# An antibody Fv against a bacterial HMA domain

The starting design is an antibody Fv that sits across strand, helix and loop residues of its target, a bacterial HMA domain-containing protein.

Target sequence: MRATFTNLTRRKKIMKYSLRVPDISCQHCKMRISKVFDDIGLKEYEISIEKKTVIVDTEDIKTVLSKMEEIGYPVESYEAL

Starting design: VH: QVQLQESGPGLVKPSETLSLTCTVSGFSLLTNSLHWVRQAPGKGLEWLGVILGNVYTGYNTPFTSRLTISVDTSKNQFSLKLSSVTAADTAVYYCARRGDSGLLHWGQGTLVTVSS VL: EIVLTQSPDFQSVTPKEKVTITCRASQSVSNTLHWYQQKPDQSPKLLIKHASELASGIPSRFSGSGSGTDFTLTINSLEAEDAATYYCQQSRRSPLTFGQGTKLEIK

The predicted pose of the binder on its target:
Amino acid sequence: MRATFTNLTRRKKIMKYSLRVPDISCQHCKMRISKVFDDIGLKEYEISIEKKTVIVDTEDIKTVLSKMEEIGYPVESYEAL
Amino acid sequence: QVQLQESGPGLVKPSETLSLTCTVSGFSLLTNSLHWVRQAPGKGLEWLGVILGNVYTGYNTPFTSRLTISVDTSKNQFSLKLSSVTAADTAVYYCARRGDSGLLHWGQGTLVTVSS
Amino acid sequence: EIVLTQSPDFQSVTPKEKVTITCRASQSVSNTLHWYQQKPDQSPKLLIKHASELASGIPSRFSGSGSGTDFTLTINSLEAEDAATYYCQQSRRSPLTFGQGTKLEIK
């Protein structure tokens, strides 16, 4: 018995994105971003202070971009991985 | 070489819609933060809004009801529409790309005059 | 909205002098404060990012300092080509806002 579906009508899926976020500067920045991601239910993400980069798995990149703007860490650019 | 170039009519009548395009090259429209900024004659810079990836837009508060920023990937353009213009909307309009943490690349600007 | 207030609005300066321009934010912007130079009839040019980091290709006579609400742009030996209007800009919080500008003219 399999728990996974192969469904041709499903159009949204979780994608991995790299976000450039030049305003990340410290552990406090990382903690604030982590809290927002946890609050909206994101399960897989990595925040790099050194690289000024957020790696995130989401099916709704628009919500992630909007939340980052709202908390004062606007995304400069992003790409799907 | 990154380039941005504004284009559109230089004269717009009051109450009509101001439409401008910014043609870009040297970077991807869909993955970059793209901004509109204006400057009334003899005045300072005013941020109008941003579009990121054709999925997120943010507008400066006075413009929320009148401003639309959009992209056309087939033409390598993003655009500004500002409805119900008045003389107060007379300005040089700049498009810009955020990079290196700031607004790094700018178009040369285009003057739009709102007059009868 | 974060209001940025620059001082002075205008300054007439002599080449080789040290020039200081200030920018005060109505609330903390941490270090997400940038400086632009705009020469007559030209687009703005990024000078300083994150309060103190020189943008690529900018002469070392330009420097920036500050954090939180109080920021300073310094030109350490003014050259004639530095006659321009200077703007601070914050990106800590939407909407992005600019200071009102500081115009430098050569005496």
């Amino acid at each position: 018995m399999r728990a996974t579906f192969t469904n041709l009508t499903r159009r949204k899926k979780i994608m991995k994105y790299s976000l450039r976020v030049p305003d990340i500067s410290c552990q406090h920045c990382k903690m604030r971003i982590s809290k927002v991601f946890d609050d909206i239910g994101l399960k897989e993400y990595e925040i790099s202070i050194e690289k000024k980069t957020v790696i995130v798995d989401t099916e709704d990149i628009k919500t992630v971009l909007s939340k980052m703007e709202e908390i004062g860490y606007p995304v400069e650019s992003y790409e799907a991985l | 070489q990154v380039q941005l170039q504004e284009s559109g009519p230089g004269l717009v009548k009051p109450s009509e819609t101001l439409s401008l395009t910014c043609t870009v090259s040297g970077f991807s429209l869909l993955t970059n933060s793209l901004h509109w900024v204006r400057q009334a004659p003899g005045k300072g810079l005013e941020w109008l809004g941003v579009i990121l990836g054709n999925v997120y837009t943010g507008y400066n508060t006075p413009f929320t009801s009148r401003l639309t920023i959009s992209v056309d990937t087939s033409k390598n353009q993003f655009s500004l529409k500002l409805s119900s213009v008045t003389a107060a909307d007379t300005a040089v309009y700049y498009c810009a790309r955020r990079g290196d943490s700031g607004l790094l690349h700018w178009g040369q600007g285009t003057l739009v005059t709102v007059s009868s | 909205e974060i209001v940025l207030t620059q001082s002075p609005d205008f300054q007439s300066v002599t080449p080789k002098e040290k020039v200081t321009i200030t920018c005060r934010a109505s609330q903390s912007v941490s270090n997400t404060l940038h400086w632009y130079q705009q020469k007559p009839d030209q687009s703005p040019k990024l000078l300083i990012k994150h309060a103190s980091e020189l943008a690529s290709g900018i002469p070392s006579r330009f420097s920036g300092s500050g954090s939180g609400t109080d920021f300073t742009l310094t030109i350490n030996s003014l050259e004639a080509e530095d006659a321009a209007t200077y703007y601070c800009q914050q990106s800590r919080r939407s909407p992005l806002t600019f200071g009102q500008g500081t115009k430098l003219e050569i005496k």

All structures and binding effects here are computed, not measured. Numbering runs sequentially along each chain instead of following an antibody scheme.

Heavy-chain T31 and S33 pair backbone to backbone with the target's strand at Y78 and E76. CDR-H2 leans on the helix around target L65, and heavy-chain R98 forms salt bridges with target D23 and E76. The light chain meets the target's loops near D23 and G72. Each mutant is compared with the parent sequence, the best design so far.

## Light-chain S94→D

S94, in CDR-L3, rests against target E69. Would you expect aspartate to help the antibody engage?

No, it is predicted to hinder engagement. No reliable binding geometry emerges, but repulsion between neighboring carboxylates is a plausible cause.

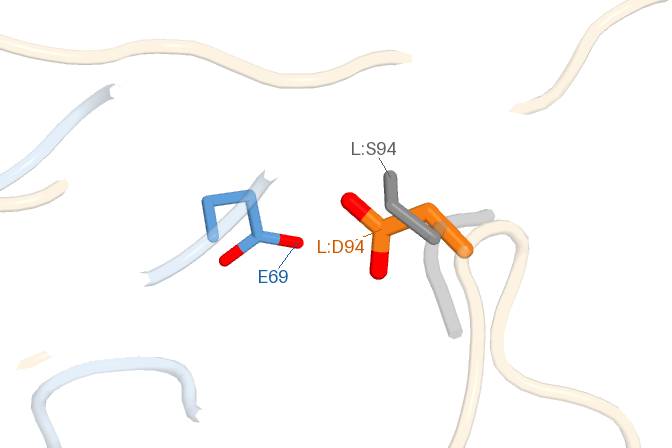
Light-chain S94→D beside target E69, with the old side chain gray, the new one orange and the target blue. In every panel, a dashed line is a polar contact in that particular model; the description keeps to bonds found in a majority of the models.

## Heavy-chain G53→R

G53, in CDR-H2, grazes target Y78. Is the arginine mutant worse at binding than the parent sequence?

Yes, it is predicted to be worse, and its placement is uncertain. There may be too little room here for a long side chain.

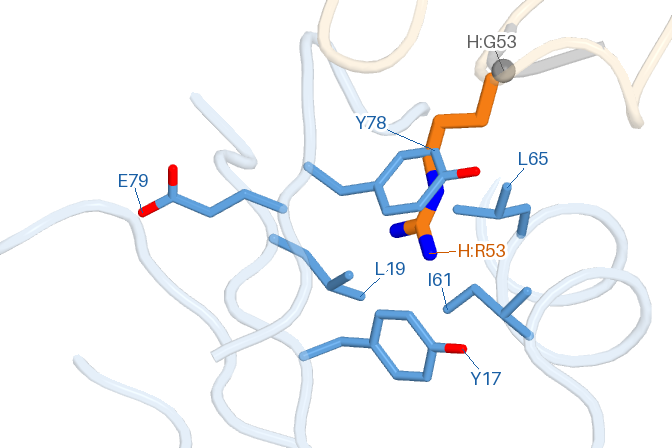
Heavy-chain G53→R, laid onto the earlier design's pose, near target I61, L65 and Y78.

## Heavy-chain G58→R

G58, also in CDR-H2, has no lasting contact with the target. Does arginine help or hurt?

It helps predicted binding, and heavy-chain R58 joins the parent sequence. It just reaches target E69, so charge attraction may explain the gain.

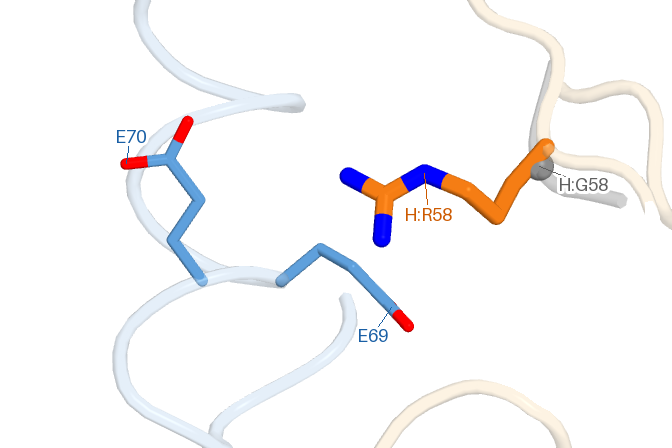
Heavy-chain G58→R with target E69 and E70.

## Heavy-chain V55→R / light-chain R92→Y

V55, in CDR-H2, brushes target K62, L65 and Y78, while R92, in CDR-L3, lies near the target's similarly charged R32. Is the mutant with heavy-chain R55 and light-chain Y92 predicted to bind more strongly?

No, it appears to bind far more weakly, with no dependable pose. The new arginine may repel target K62, and the old one may be missed, but the two effects cannot be separated.

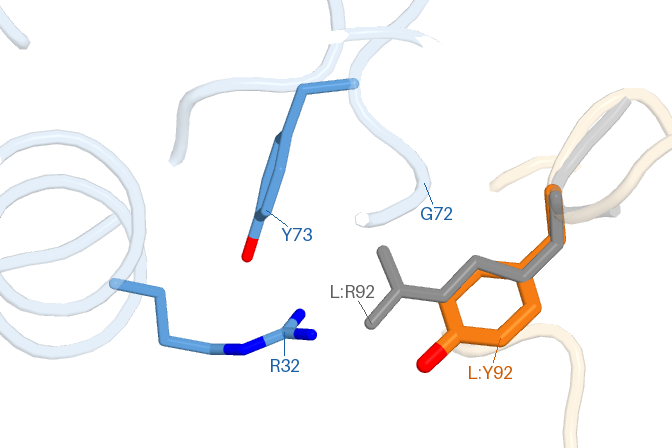
Light-chain R92→Y, laid onto the earlier design's pose, near target R32, G72 and Y73.

## Heavy-chain G99→Y

G99, in CDR-H3, makes glancing contact with target E76. Would tyrosine tighten or loosen the grip?

It is predicted to tighten it, and the mutation is kept. Tyrosine also only skims target E76, so the contacts leave the gain unexplained.

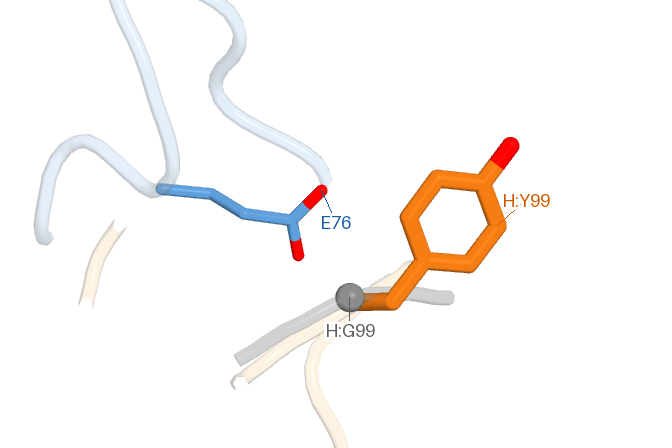
Heavy-chain G99→Y beside target E76.

## Light-chain R92→L

Light-chain R92 sits near target R32 and hydrogen-bonds to the backbone of target G72. Would you expect leucine to improve engagement?

No, predicted engagement suffers. Leucine lies against target G72, but its side chain cannot donate a hydrogen bond. That loss seems to outweigh any relief from charge repulsion.

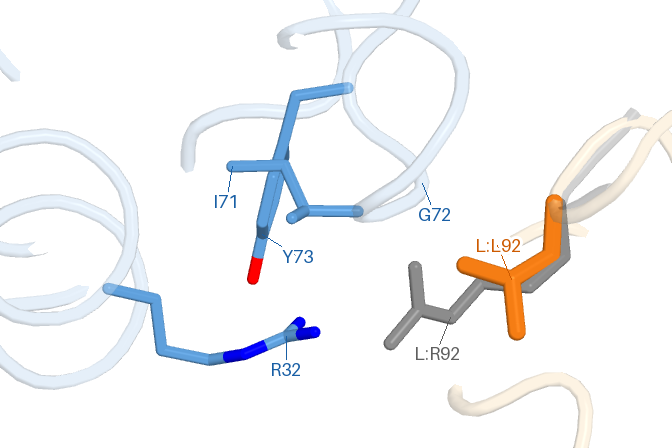
Light-chain R92→L among target R32, I71, G72 and Y73.

## Heavy-chain S33→Y

S33, in CDR-H1, nestles against target E76, their backbones hydrogen-bonded. Is the tyrosine mutant a poorer binder than the parent sequence?

Yes, it is predicted to be far poorer, and it finds no convincing pose. Backbone pairing requires a close approach, which a bulky ring probably obstructs.

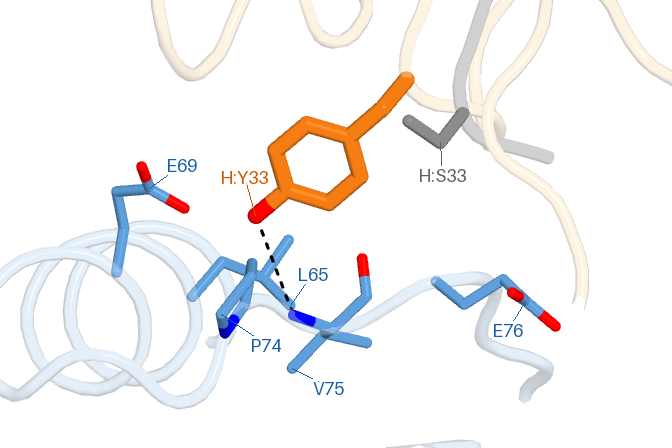
Heavy-chain S33→Y near target P74, V75 and E76.

## Heavy-chain R98→F

R98, in CDR-H3, now forms a salt bridge with target D23 and presses on target P74. Does phenylalanine help or hurt?

It hurts predicted binding badly, leaving the antibody's placement in doubt. A ring could cover proline but cannot pair with an acid, so the missing charge probably matters.

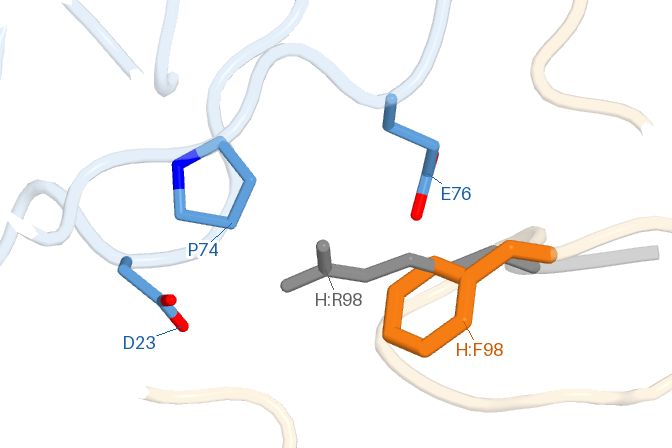
Heavy-chain R98→F with target D23, P74 and E76.

## Light-chain L96→W

L96, in CDR-L3, makes no consistent target contact. Is the tryptophan mutant predicted to bind more strongly?

Yes, it appears to, and it becomes the parent sequence. Tryptophan only brushes target P74, but other contacts shift. Heavy-chain R58 gains a hydrogen bond to target S66, and heavy-chain R98 trades packing against target P74 for a bond to its backbone and contact with target E76. Target E69 loses a hydrogen bond from heavy-chain Y56 and packing from light-chain S94. The larger ring may act indirectly, by repositioning neighboring loops.

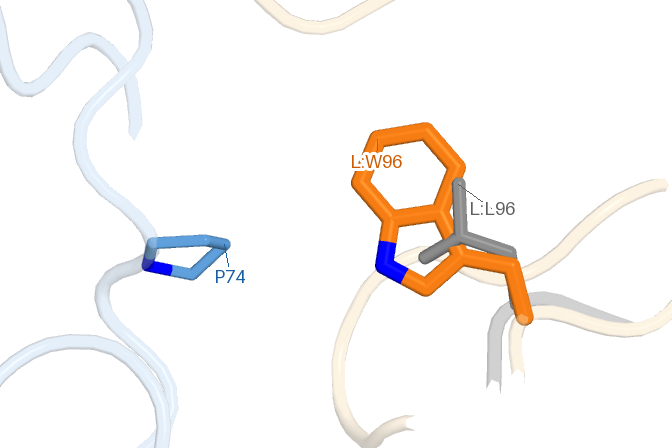
Light-chain L96→W beside target P74.

## Heavy-chain Y56→T

Y56, in CDR-H2, covers L65, S66 and E69 on the target helix. Would threonine tighten or loosen the grip?

It is predicted to loosen it greatly. Threonine contacts target K62 instead. Heavy-chain V55 settles against target L65, but heavy-chain R58 loses its bond to target S66, and light-chain R92 its packing with target G72. Threonine is probably too small to span the helix face.

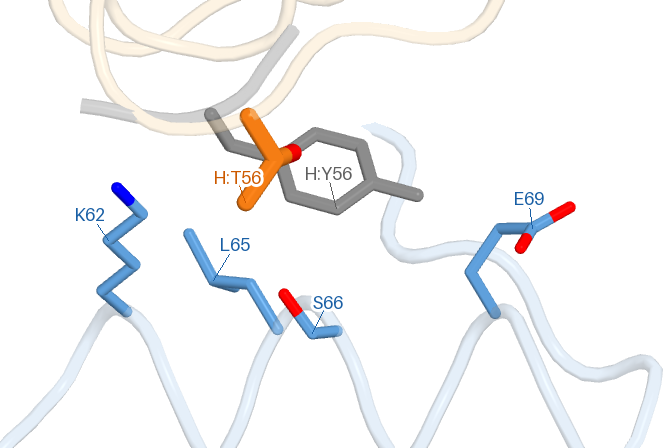
Heavy-chain Y56→T with target K62, L65, S66 and E69.

## Heavy-chain L52→M / S101→G

L52, in CDR-H2, sits on target L65, V75 and Y78. S101, in CDR-H3, touches target P22 and hydrogen-bonds to target D23 and, through its backbone, target E76. Would you expect methionine and glycine, respectively, to aid engagement?

No, predicted engagement seems about the same, so the parent sequence stays. Methionine still meets target L65 and Y78, glycine keeps the backbone bond, and heavy-chain V55 gains contact with target L65. These may cushion several losses, including the salt bridge from heavy-chain R98 to target E76.

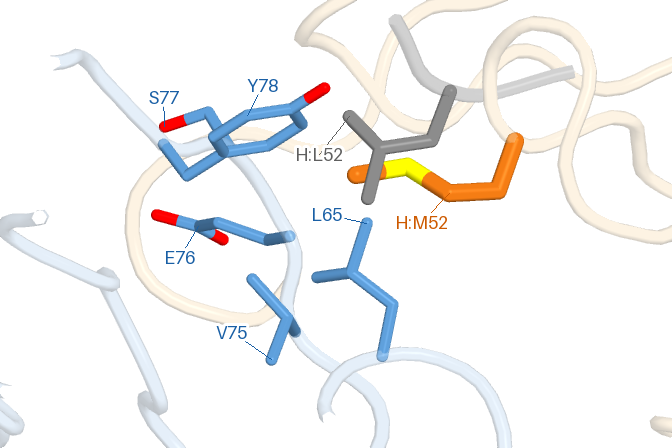
Heavy-chain L52→M near target L65, V75 and Y78.

## Heavy-chain V55→D / Y56→W

In CDR-H2, V55 skims target I61, K62 and Y78, while Y56 lies over target L65, S66 and E69. Is the mutant with aspartate and tryptophan worse at binding than the parent sequence?

No, it is predicted to be better, and both mutations carry forward. Aspartate forms a salt bridge with target K62. Tryptophan keeps tyrosine's contacts, extends to target K62 and hydrogen-bonds to target S66, though light-chain S94 loses a backbone bond to target E69. Charge pairing and broader coverage could both contribute, but neither is tested alone.

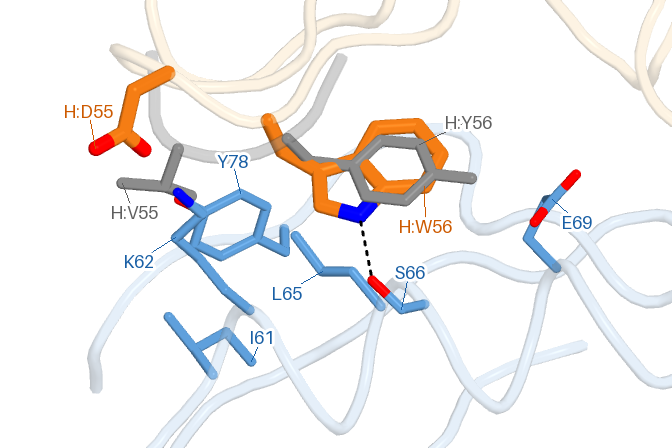
Heavy-chain V55→D / Y56→W against target K62, L65, S66 and E69.

## Heavy-chain R98→G

Heavy-chain R98 now pairs with target D23 and E76 and hydrogen-bonds to the backbone of target P74. Does glycine help or hurt?

It hurts severely in the prediction. Glycine hardly reaches target E76, and heavy-chain T31 loses its backbone bond to target Y78. As with phenylalanine, the likely problem is the loss of a positive charge between two acids.

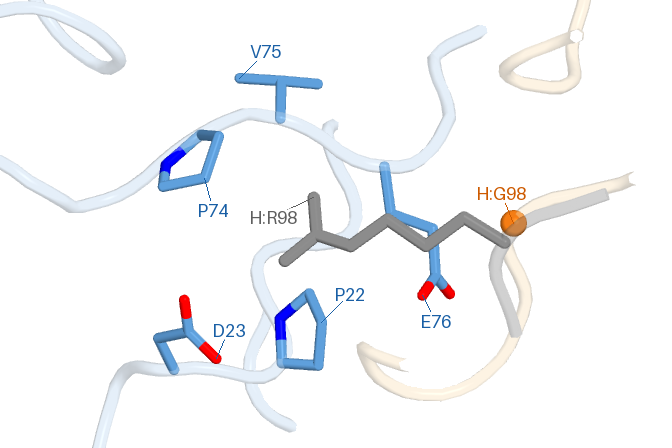
Heavy-chain R98→G near target D23, P74 and E76.

## Heavy-chain G53→W / D100→N

G53, in CDR-H2, lightly touches target Y78. D100, in CDR-H3, forms a salt bridge with target R20 and a backbone hydrogen bond to target E76, whose charge it shares. Is the mutant with tryptophan and asparagine predicted to bind more strongly?

No, it appears to bind far more weakly. The antibody adopts a different pose, with tryptophan grazing target E46 and asparagine against target K51. Crowding, the lost salt bridge or both could be responsible.

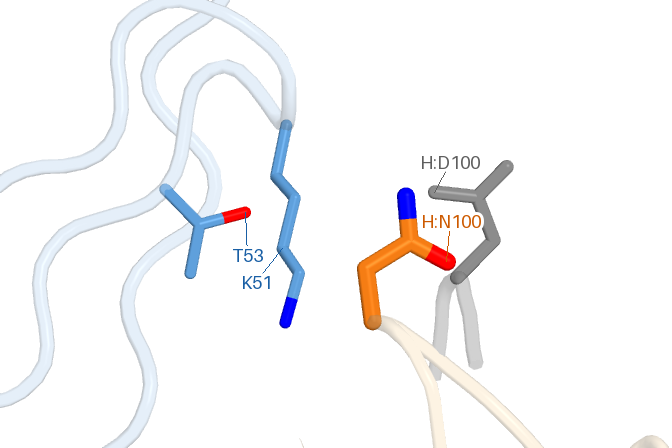
Heavy-chain D100→N near target K51 and T53, with the old binder laid onto the new pose.

## Light-chain S94→G

Light-chain S94 now only brushes target E69. Would glycine tighten or loosen the grip?

Neither, the prediction suggests, and serine stays. Glycine makes similarly faint contact, which hints that aspartate's earlier penalty comes from its charge more than from losing serine.

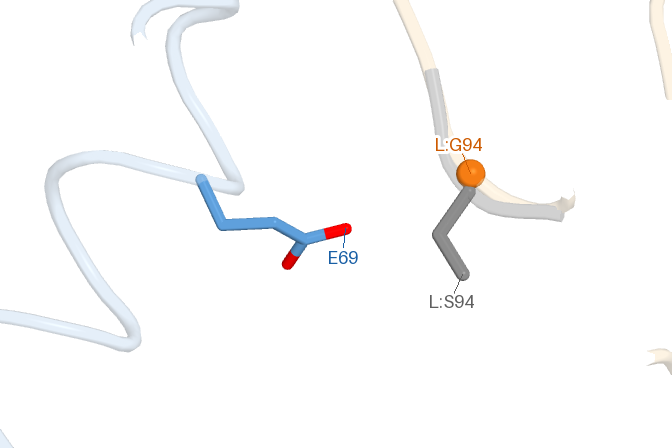
Light-chain S94→G beside target E69.

## What this target wants from a binder

The best design combines heavy-chain V55→D / Y56→W / G58→R / G99→Y with light-chain L96→W. It is predicted to bind far better than the start, with a confidently modelled interface.

Final design: VH: QVQLQESGPGLVKPSETLSLTCTVSGFSLLTNSLHWVRQAPGKGLEWLGVILGNDWTRYNTPFTSRLTISVDTSKNQFSLKLSSVTAADTAVYYCARRYDSGLLHWGQGTLVTVSS VL: EIVLTQSPDFQSVTPKEKVTITCRASQSVSNTLHWYQQKPDQSPKLLIKHASELASGIPSRFSGSGSGTDFTLTINSLEAEDAATYYCQQSRRSPWTFGQGTKLEIK

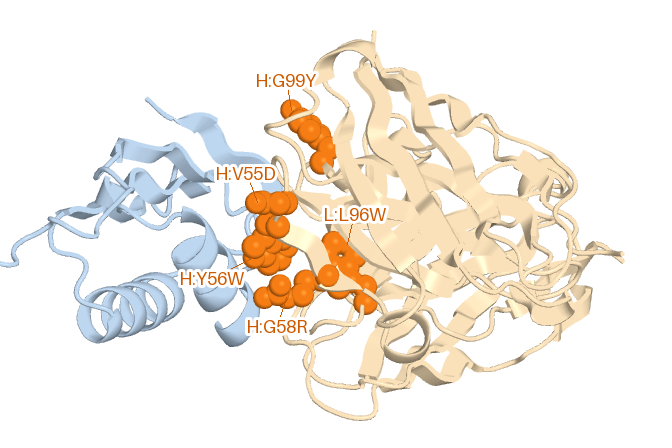
The final complex, with the target pale blue, the antibody pale orange and side chains that differ from the start as orange spheres.

The predictions favor backbone pairing from heavy-chain T31 and S33 to the target strand, with heavy-chain R98 between target D23 and E76. On the helix, they favor a large aromatic at heavy-chain 56, with hydrophobic heavy-chain 52 nearby. Opposite charges surround this core: heavy-chain R58, D55 and D100 meet target E69, K62 and R20, respectively, though the last two are never varied alone. Light-chain R92 supplies a useful hydrogen bond, and aromatics at heavy-chain 99 and light-chain 96 are favored despite little direct contact.

The predictions argue against bulk at heavy-chain 33 and 53, a small residue at heavy-chain 56, an acid at light-chain 94, and giving up the positive charge at heavy-chain 98.